Q: The target is a PPOX class F420-dependent oxidoreductase from Actinomycetes, with this sequence: MTATTDEELERLGAATYVSLTTFRRDGRAVATPVWASREADALWVWTEAGSGKVKRLHHDSRVLLAPCDARGRLQGAHVEGTARVSSAPEDLERVTRLHAAKYRLAFHAWRTLGRLVRGLPEYVAVEITLP

The binder is a nanobody, starting from this sequence: QLQLVESGGGLVQAGGSMRLSCAASGTFDPEAWGWHRQAPGKQRELVAKIYNGKTDYDDSVKGRFTISRDNTKNTVYLQMNSLKVEDTAVYYCAAILDLGTGPVYWGQGTQVTVSS

The two are predicted to dock like this:
């Protein structure tokens, strides 16, 4: 891992929201502000298994990442990455532990309310690595 | 940044119909949508929501209102039939971009007035 890659992971991991760009089959980009947490050489995202971003990642694992605000206004330059979607229990434990540490009470409140309002959604982990 | 653009409100006579629209700007593609309304002196209330093809409605509008989504236009609609004076309210589009982490995003609201 280069010093530049480490700097980009640090910058993205420090941001409250990261704009995650995924691609439709026709090449059109779709941007989503997501929570992201860094561990070692990867960023981790926690999202619903049936979501559009997960469907797009099954087709095309390329992503673009940039820090952003909650409404998706970019706060820095995009970097390229590659995403791996996982339903493995250890990956789910990793991302939820990382998000709990980074986002604290907001993470726990959102999970609890979501289960009460929307039923019990199925989640996946997304591991993002930079070149 | 995400903007929600609402349209379709106005004045209609009781018994009439009206369709509201809400479109997400740019490259955003919301995971879930809802319509809320706020009548004068009342709290904002959920009217209808759609997520992953599944719909849910407040009891006061069941059978009269239909929420639907146009996947090609990132647009949600609220078809309101058999309108009653008590349906008079400001109607707000709501969207969630990411169910894992996302806040609820709101449109500016559009007035629907049902006259007797």
């Amino acid at each position: 891992m280069t010093a530049t890659t480490d700097e980009e992971l640090e910058r993205l991991g420090a941001a409250t929201y990261v704009s995650l760009t995924t691609f439709r089959r026709d090449g059109r980009a779709v941007a989503t502000p997501v929570w992201a947490s860094r561990e070692a050489d990867a960023l981790w995202v926690w999202t619903e298994a049936g979501s559009g971003k997960v469907k797009r990642l099954h087709h095309d694992s390329r992503v673009l990442l940039a820090p952003c605000d909650a409404r998706g206004r970019l706060q820095g330059a995009h970097v390229e990455g590659t995403a791996r979607v996982s339903s493995a229990p250890e990956d789910l434990e990793r991302v939820t532990r990382l998000h709990a540490a980074k986002y604290r009470l907001a993470f726990h409140a959102w999970r609890t309310l979501g289960r009460l309002v929307r039923g019990l959604p199925e989640y996946v982990a997304v591991e993002i690595t930079l070149p | 940044q995400l903007q929600l653009v609402e349209s379709g409100g106005g004045l209609v006579q009781a018994g009439g119909s009206m369709r509201l629209s809400c479109a997400a700007s740019g490259t955003f593609d919301p995971e879930a949508w809802g319509w809320h309304r706020q009548a004068p002196g009342k709290q904002r209330e959920l009217v209808a929501k759609i997520y992953n093809g599944k719909t849910d409605y407040d009891d006061s509008v069941k059978g009269r209102f239909t929420i639907s989504r146009d996947n090609t236009k990132n647009t949600v609609y609220l078809q309101m039939n058999s309108l009653k004076v008590e349906d008079t309210a400001v109607y707000y589009c709501a969207a969630i971009l990411d169910l894992g982490t996302g806040p609820v995003y709101w449109g500016q609201g559009t007035q629907v007035t049902v006259s007797s």

Where do the two meet?

A: The site spans target strands bearing Pro33, Val34 and Glu48, helices bearing Lys53, Arg56 and Trp110, and loops around Trp35 and Arg71. All structures and binding outcomes here are computed, with nothing measured at the bench. Numbering runs sequentially along each chain, without an antibody scheme. Each step mutates the baseline, the best design so far.

Q: What happens on changing the binder's threonine 101 to serine, in CDR3?

A: Predicted affinity is much higher, and this becomes the baseline. Thr101 rests against the target's Trp35 and hydrogen bonds to its backbone. Serine, a methyl group smaller, gives up that bond but lies against both Val34 and Trp35. The binder's Ile96 and Val104 now meet the target's Trp110, and its Leu99 gains a backbone hydrogen bond to the target's Tyr123, while its Glu31 loses a bond to the target's Gly52. The benefit may come from the whole loop settling differently.

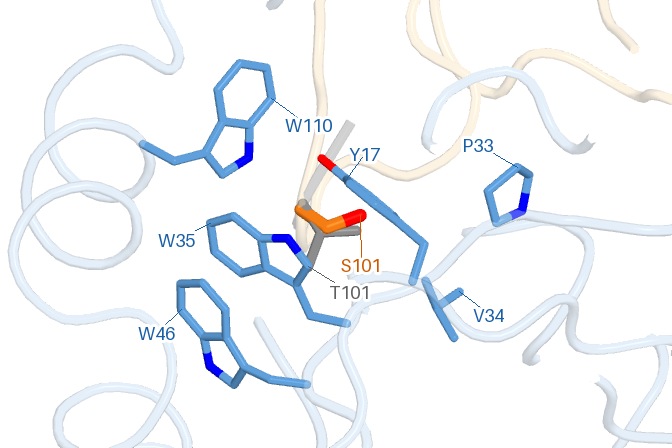
Threonine 101 to serine, with the old side chain gray, the new one orange, and target residues including Val34, Trp35 and Trp110 blue. Throughout, dashed lines are the polar contacts of just the one model drawn; the description keeps to bonds found in a majority of the models.

Q: What about lysine 49 to glutamate with asparagine 52 to aspartate, in CDR2?

A: Predicted binding is greatly reduced. In the baseline, Lys49 only grazes the target's Val117 and Arg118, as Asn52 does its Gly50 and Lys55. The variant cannot be placed reliably on the target. Added negative charge near the target's Glu48 may be unfavorable, but the two mutations cannot be judged separately.

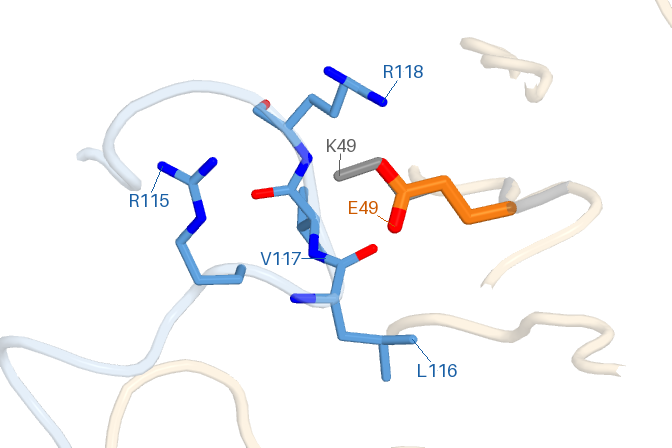
Lysine 49 to glutamate, overlaid on the baseline pose near the target's Val117 and Arg118.

Q: And isoleucine 96 to aspartate with leucine 99 to histidine, in CDR3?

A: The pair comes out far behind in the prediction. Ile96 lies against the target's Trp110, while Leu99 touches the target's Glu48 and makes backbone hydrogen bonds to its Trp110 and Tyr123. No dependable binding arrangement emerges for the variant. Polar side chains probably suit this patch poorly, since burying them means stripping away their water.

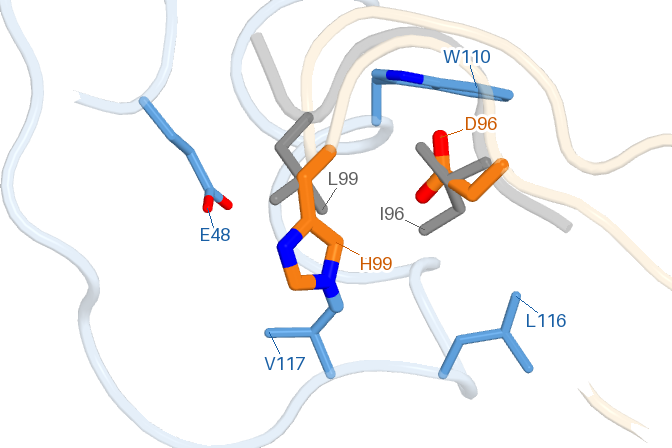
Isoleucine 96 to aspartate and leucine 99 to histidine, with the target's Glu48, Trp110 and Leu116.

Q: How does isoleucine 96 to valine fare alone?

A: Predicted affinity is lower. The shorter valine still reaches the target's Trp110 and also meets its Leu116, so local contacts do not explain the drop. Farther away, salt bridges disappear between the binder's Asp29 and the target's Arg24, and between the binder's Asp56 and the target's Arg118, suggesting a shift in how the nanobody sits.

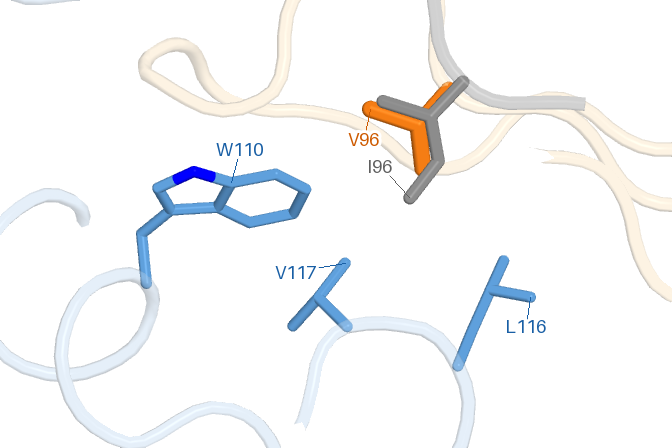
Isoleucine 96 to valine, beside the target's Trp110, Leu116 and Val117.

Q: What of phenylalanine 28 to isoleucine in CDR1, with aspartate 56 to glutamate in CDR2?

A: Together they are predicted to be strongly deleterious. Phe28 lies against the target's Pro33 and Gly72, whereas isoleucine finds no lasting contact. Glu56 still touches the target's Arg118, but without aspartate's salt bridge. The binder's Gln1, Thr27 and Asp29 also lose their respective contacts with the target's Arg73, Ala31 and Arg24. Either mutation, or both, could be responsible.

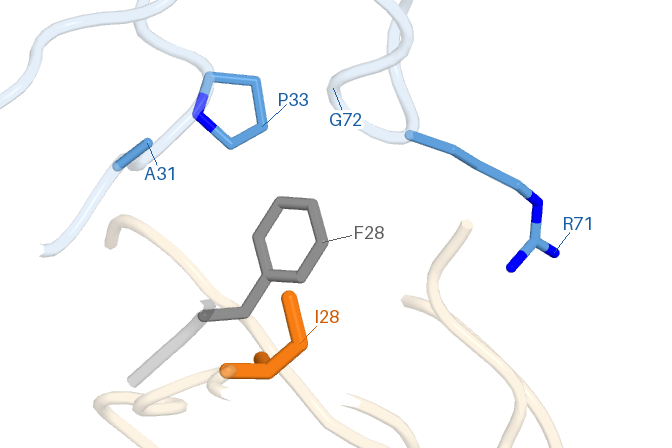
Phenylalanine 28 to isoleucine, near the target's Ala31, Pro33 and Gly72.

Q: What does tyrosine 51 to phenylalanine do in CDR2?

A: Predicted binding is essentially unchanged, and the baseline keeps tyrosine. Removing the hydroxyl ends a hydrogen bond to the target's Glu48, but the ring stays against that residue, so the bond appears dispensable. Elsewhere, the binder's Pro103 gains contact with the target's Ala70, and the binder's Asp29 loses its salt bridge to the target's Arg24.

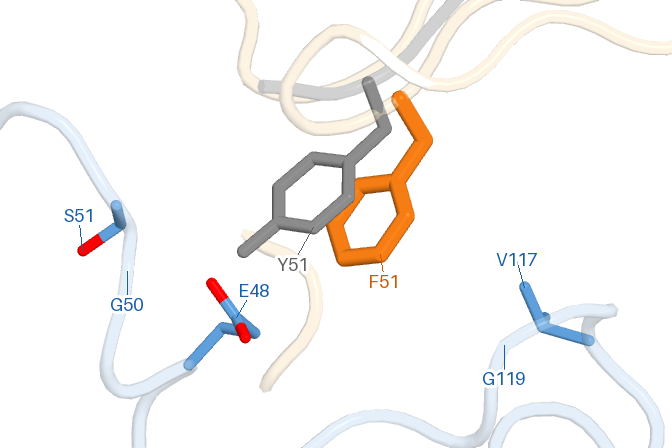
Tyrosine 51 to phenylalanine, with the target's Glu48, Gly50 and Ser51.

Q: And next door, asparagine 52 to serine?

A: It is predicted to be about neutral and is not carried forward. Asparagine only brushes the target's Gly50 and Lys55, while serine hydrogen bonds to its Glu48. However, the binder's Tyr51 lets go of that glutamate, and its Asp56 no longer nestles against the target's Arg118. The gain and losses may cancel.

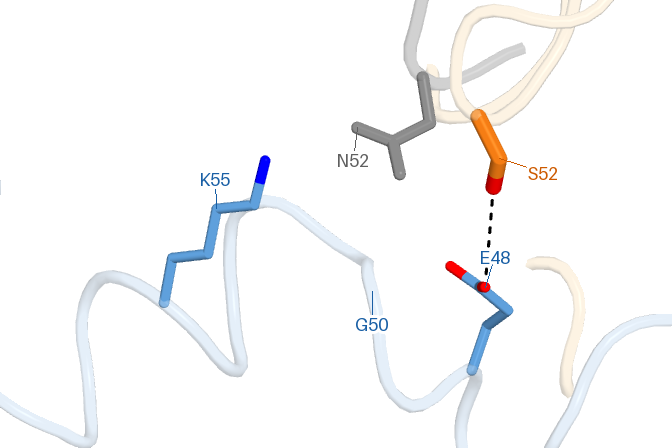
Asparagine 52 to serine, near the target's Glu48, Gly50 and Lys55.

Q: In CDR3, what follows from glycine 102 to alanine?

A: The variant comes out behind in the prediction. Glycine skims the target's Tyr17 and Trp110, and alanine is similarly loose beside Pro33 and Trp110. The binder's Ser101 gains a hydrogen bond to the target's Trp35 backbone, but the binder's Val104 and Asp56 part from the target's Trp110 and Arg118, respectively. The loop may rely on glycine's small size or backbone freedom.

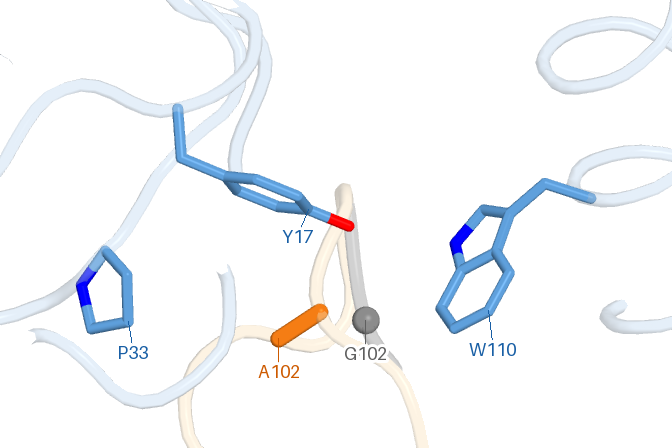
Glycine 102 to alanine, with the target's Tyr17, Pro33 and Trp110.

Q: How about serine 101 to arginine?

A: Predicted affinity is far lower. Serine fits against the target's Val34 and Trp35, and with arginine there is no trustworthy placement of the binder. A long, charged side chain probably lacks room among the aromatic rings here.

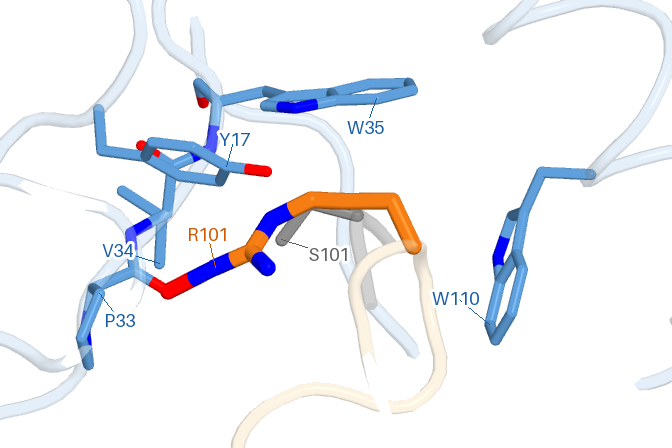
Serine 101 to arginine, among the target's Tyr17, Val34, Trp35 and Trp110.

Q: And glycine 100 to serine with serine 101 to lysine?

A: Predicted binding is sharply reduced. Gly100 lightly touches the target's Trp35, Trp46, Thr47, Trp110 and Tyr123, next to where Ser101 sits. The variant's position is too uncertain to read new contacts. Both mutations add bulk, so crowding is plausible, though neither is isolated.

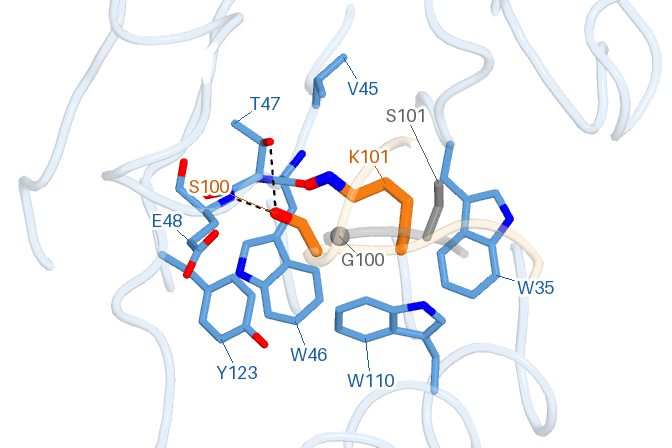
Glycine 100 to serine and serine 101 to lysine, near the target's Trp35, Trp46, Trp110 and Tyr123.

Q: What about aspartate 56 to threonine in CDR2, with leucine 97 to lysine in CDR3?

A: This step falls far behind the baseline in the prediction. Asp56 forms a salt bridge with the target's Arg118, and Leu97 covers the target's Pro33. The variant has no convincing fit. It removes the charge needed for the first contact and puts a charge into the second, nonpolar one, and either could be costly.

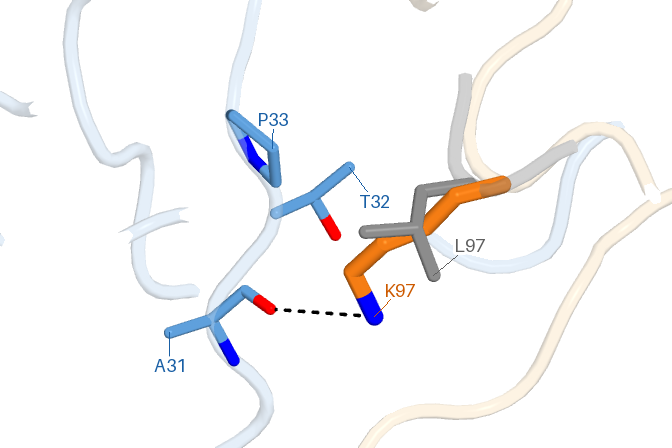
Leucine 97 to lysine, beside the target's Ala31, Thr32 and Pro33.

Q: What comes of leucine 99 to aspartate with tyrosine 105 to phenylalanine, both in CDR3?

A: The combination is predicted to be highly deleterious. Leu99 rests on the target's Glu48, and Tyr105 lies against the target's Ala70 and Arg71, hydrogen bonding to the Ala70 backbone. With no reliable complex for the variant, the cause is uncertain: aspartate could repel Glu48, and phenylalanine lacks tyrosine's bonding hydroxyl.

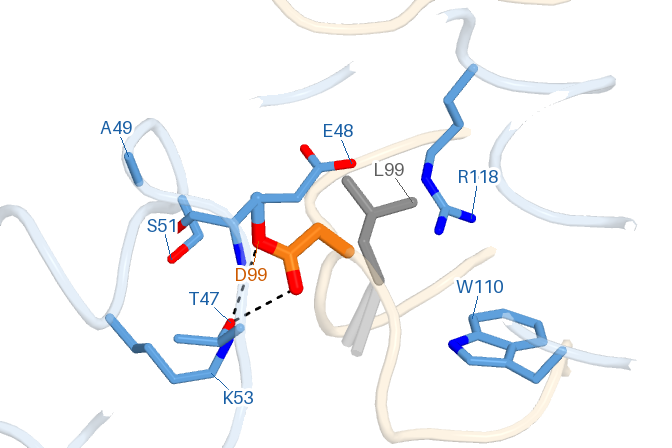
Leucine 99 to aspartate, with the target's Glu48, Lys53 and Trp110.

Q: In CDR1, what does aspartate 29 to isoleucine do?

A: Predicted affinity is much lower. Asp29 forms salt bridges with the target's Arg24 and Arg56, and the isoleucine variant cannot be positioned with confidence. A hydrocarbon side chain cannot pair with arginine's charge, which suggests that an acid matters here.

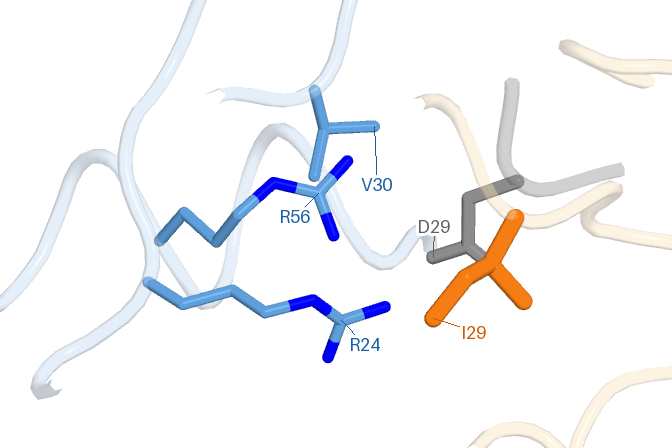
Aspartate 29 to isoleucine, overlaid on the baseline pose near the target's Arg24, Val30 and Arg56.

Q: And valine 104 to leucine, in CDR3?

A: Predicted binding is reduced. Valine sits against the target's Trp110, whereas leucine, though larger, makes no consistent contact with the target. The binder's Asp56 also loses its hold on the target's Arg118. Valine's compact shape, branched close to the backbone, may be what suits this position.

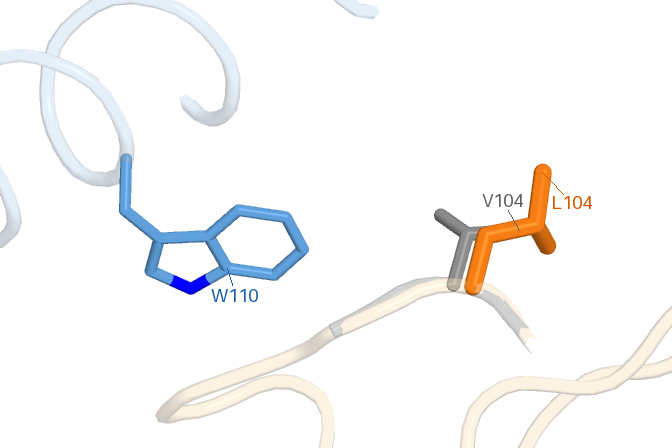
Valine 104 to leucine, beside the target's Trp110.

Q: What happens with aspartate 98 to lysine and leucine 99 to asparagine, in the same loop?

A: They come out far behind in the prediction. Asp98 touches the target's Val34, hydrogen bonds to its Thr47 and forms a salt bridge with its Lys53, while Leu99 lies on the target's Glu48. The variant finds no well-defined seat. Reversing the charge beside Lys53 is a likely cause, although making position 99 polar may contribute.

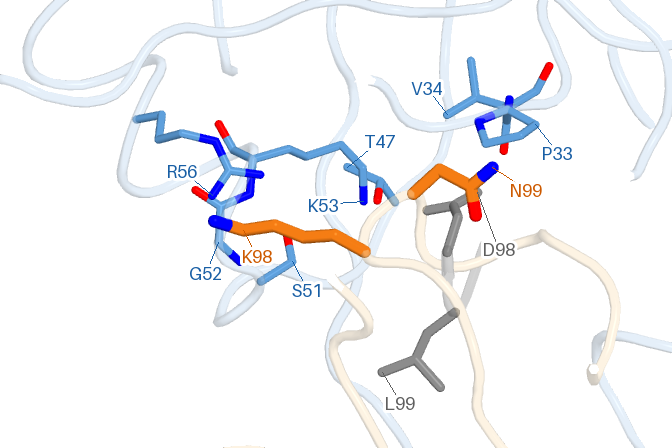
Aspartate 98 to lysine and leucine 99 to asparagine, overlaid on the baseline pose near the target's Val34, Thr47 and Lys53.

Q: How about glutamate 31 to aspartate in CDR1, with serine 101 to threonine in CDR3?

A: Predicted binding is improved, and both mutations enter the baseline. The shorter Asp31 keeps glutamate's salt bridge with the target's Lys53 but no longer touches its Ser51. Thr101 keeps serine's contacts with the target's Val34 and Trp35, adds its Tyr17, and restores the hydrogen bond to the Trp35 backbone. The binder's Asp29 loses its bridge to the target's Arg24, and the binder's Asp56 loses its packing against the target's Arg118. Since serine is favored over threonine when Glu31 is present, the restored bond alone is an unlikely explanation.

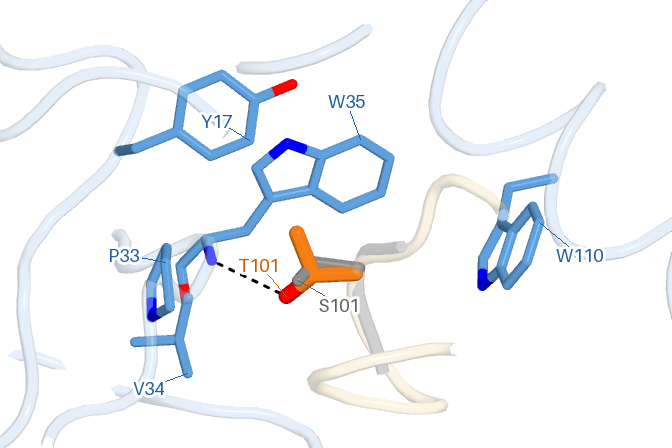
Serine 101 to threonine, with the target's Tyr17, Val34 and Trp35.

Q: From that baseline, what does phenylalanine 28 to glutamate do in CDR1?

A: It is predicted to be deleterious. The phenylalanine ring lies on the target's Pro33, while glutamate holds no stable contact. The binder's framework residue Leu2 also loses its backbone hydrogen bonding to the target's Arg71. Aromatic rings stack well against proline, and a charged side chain is probably a poor substitute.

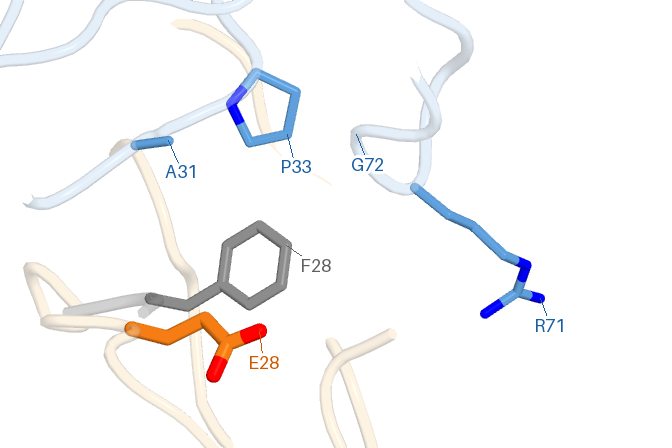
Phenylalanine 28 to glutamate, near the target's Pro33, Arg71 and Gly72.

Q: And asparagine 52 to arginine, in CDR2?

A: Predicted affinity is lower, so asparagine stays. In this baseline Asn52 rests against the target's Gly50. Arginine keeps that contact and adds a salt bridge with the target's Glu48, so the contacts do not account for the result. Ordering and dehydrating a long, charged side chain may cost more than the bridge returns.

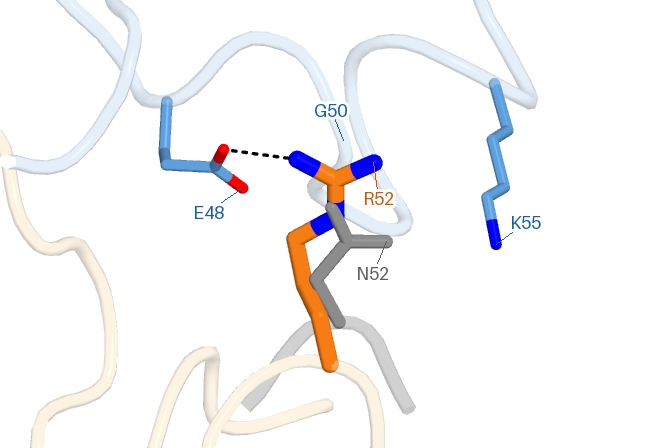
Asparagine 52 to arginine, with the target's Glu48, Gly50 and Lys55.

Q: Which design is best overall?

A: The baseline carrying Asp31 and Thr101 leads the predictions: QLQLVESGGGLVQAGGSMRLSCAASGTFDPDAWGWHRQAPGKQRELVAKIYNGKTDYDDSVKGRFTISRDNTKNTVYLQMNSLKVEDTAVYYCAAILDLGTGPVYWGQGTQVTVSS

Its interface is modelled with confidence, and its predicted affinity is far higher than the starting design's. Because position 101 is threonine again, the only net mutation is glutamate 31 to aspartate, so this comparison isolates its benefit. The shorter acid may hold the target's Lys53 with less loss of flexibility. Whether serine at 101 would help alongside Asp31 remains untested.

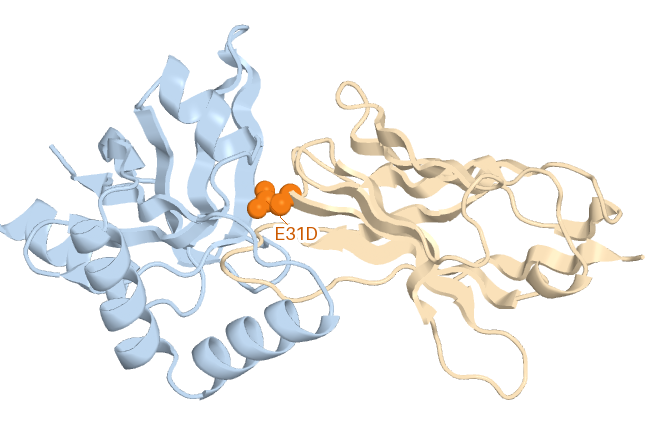
The whole final complex, with the target pale blue, the binder pale orange, and the side chain from glutamate 31 to aspartate as orange spheres.

Q: What does this target want from a binder?

A: The predictions favor short acids facing its basic helix: the binder's Asp31 and Asp98 at the target's Lys53, and the binder's Asp29 at the target's Arg56. They also favor well-fitted nonpolar side chains, with the binder's Phe28 and Leu97 on the target's Pro33, and the binder's Ile96 and Val104 on the target's Trp110. In the middle of CDR3, they prefer leucine at 99, glycines at 100 and 102, and a small hydroxyl-bearing residue at 101. The binder's Leu2 and Tyr105 hold the target's loop around Arg71. Evidence for binder positions 97 to 100 and 105 comes only from contacts and paired mutations, and for Leu2 from contacts alone.

The binder's CDR2 offers some freedom, accepting phenylalanine at 51 or serine at 52. The predictions argue against removing the acids, putting charges into the nonpolar contacts, placing long basic side chains at 52 or 101, and resizing the residues at 96 and 104 by even one carbon.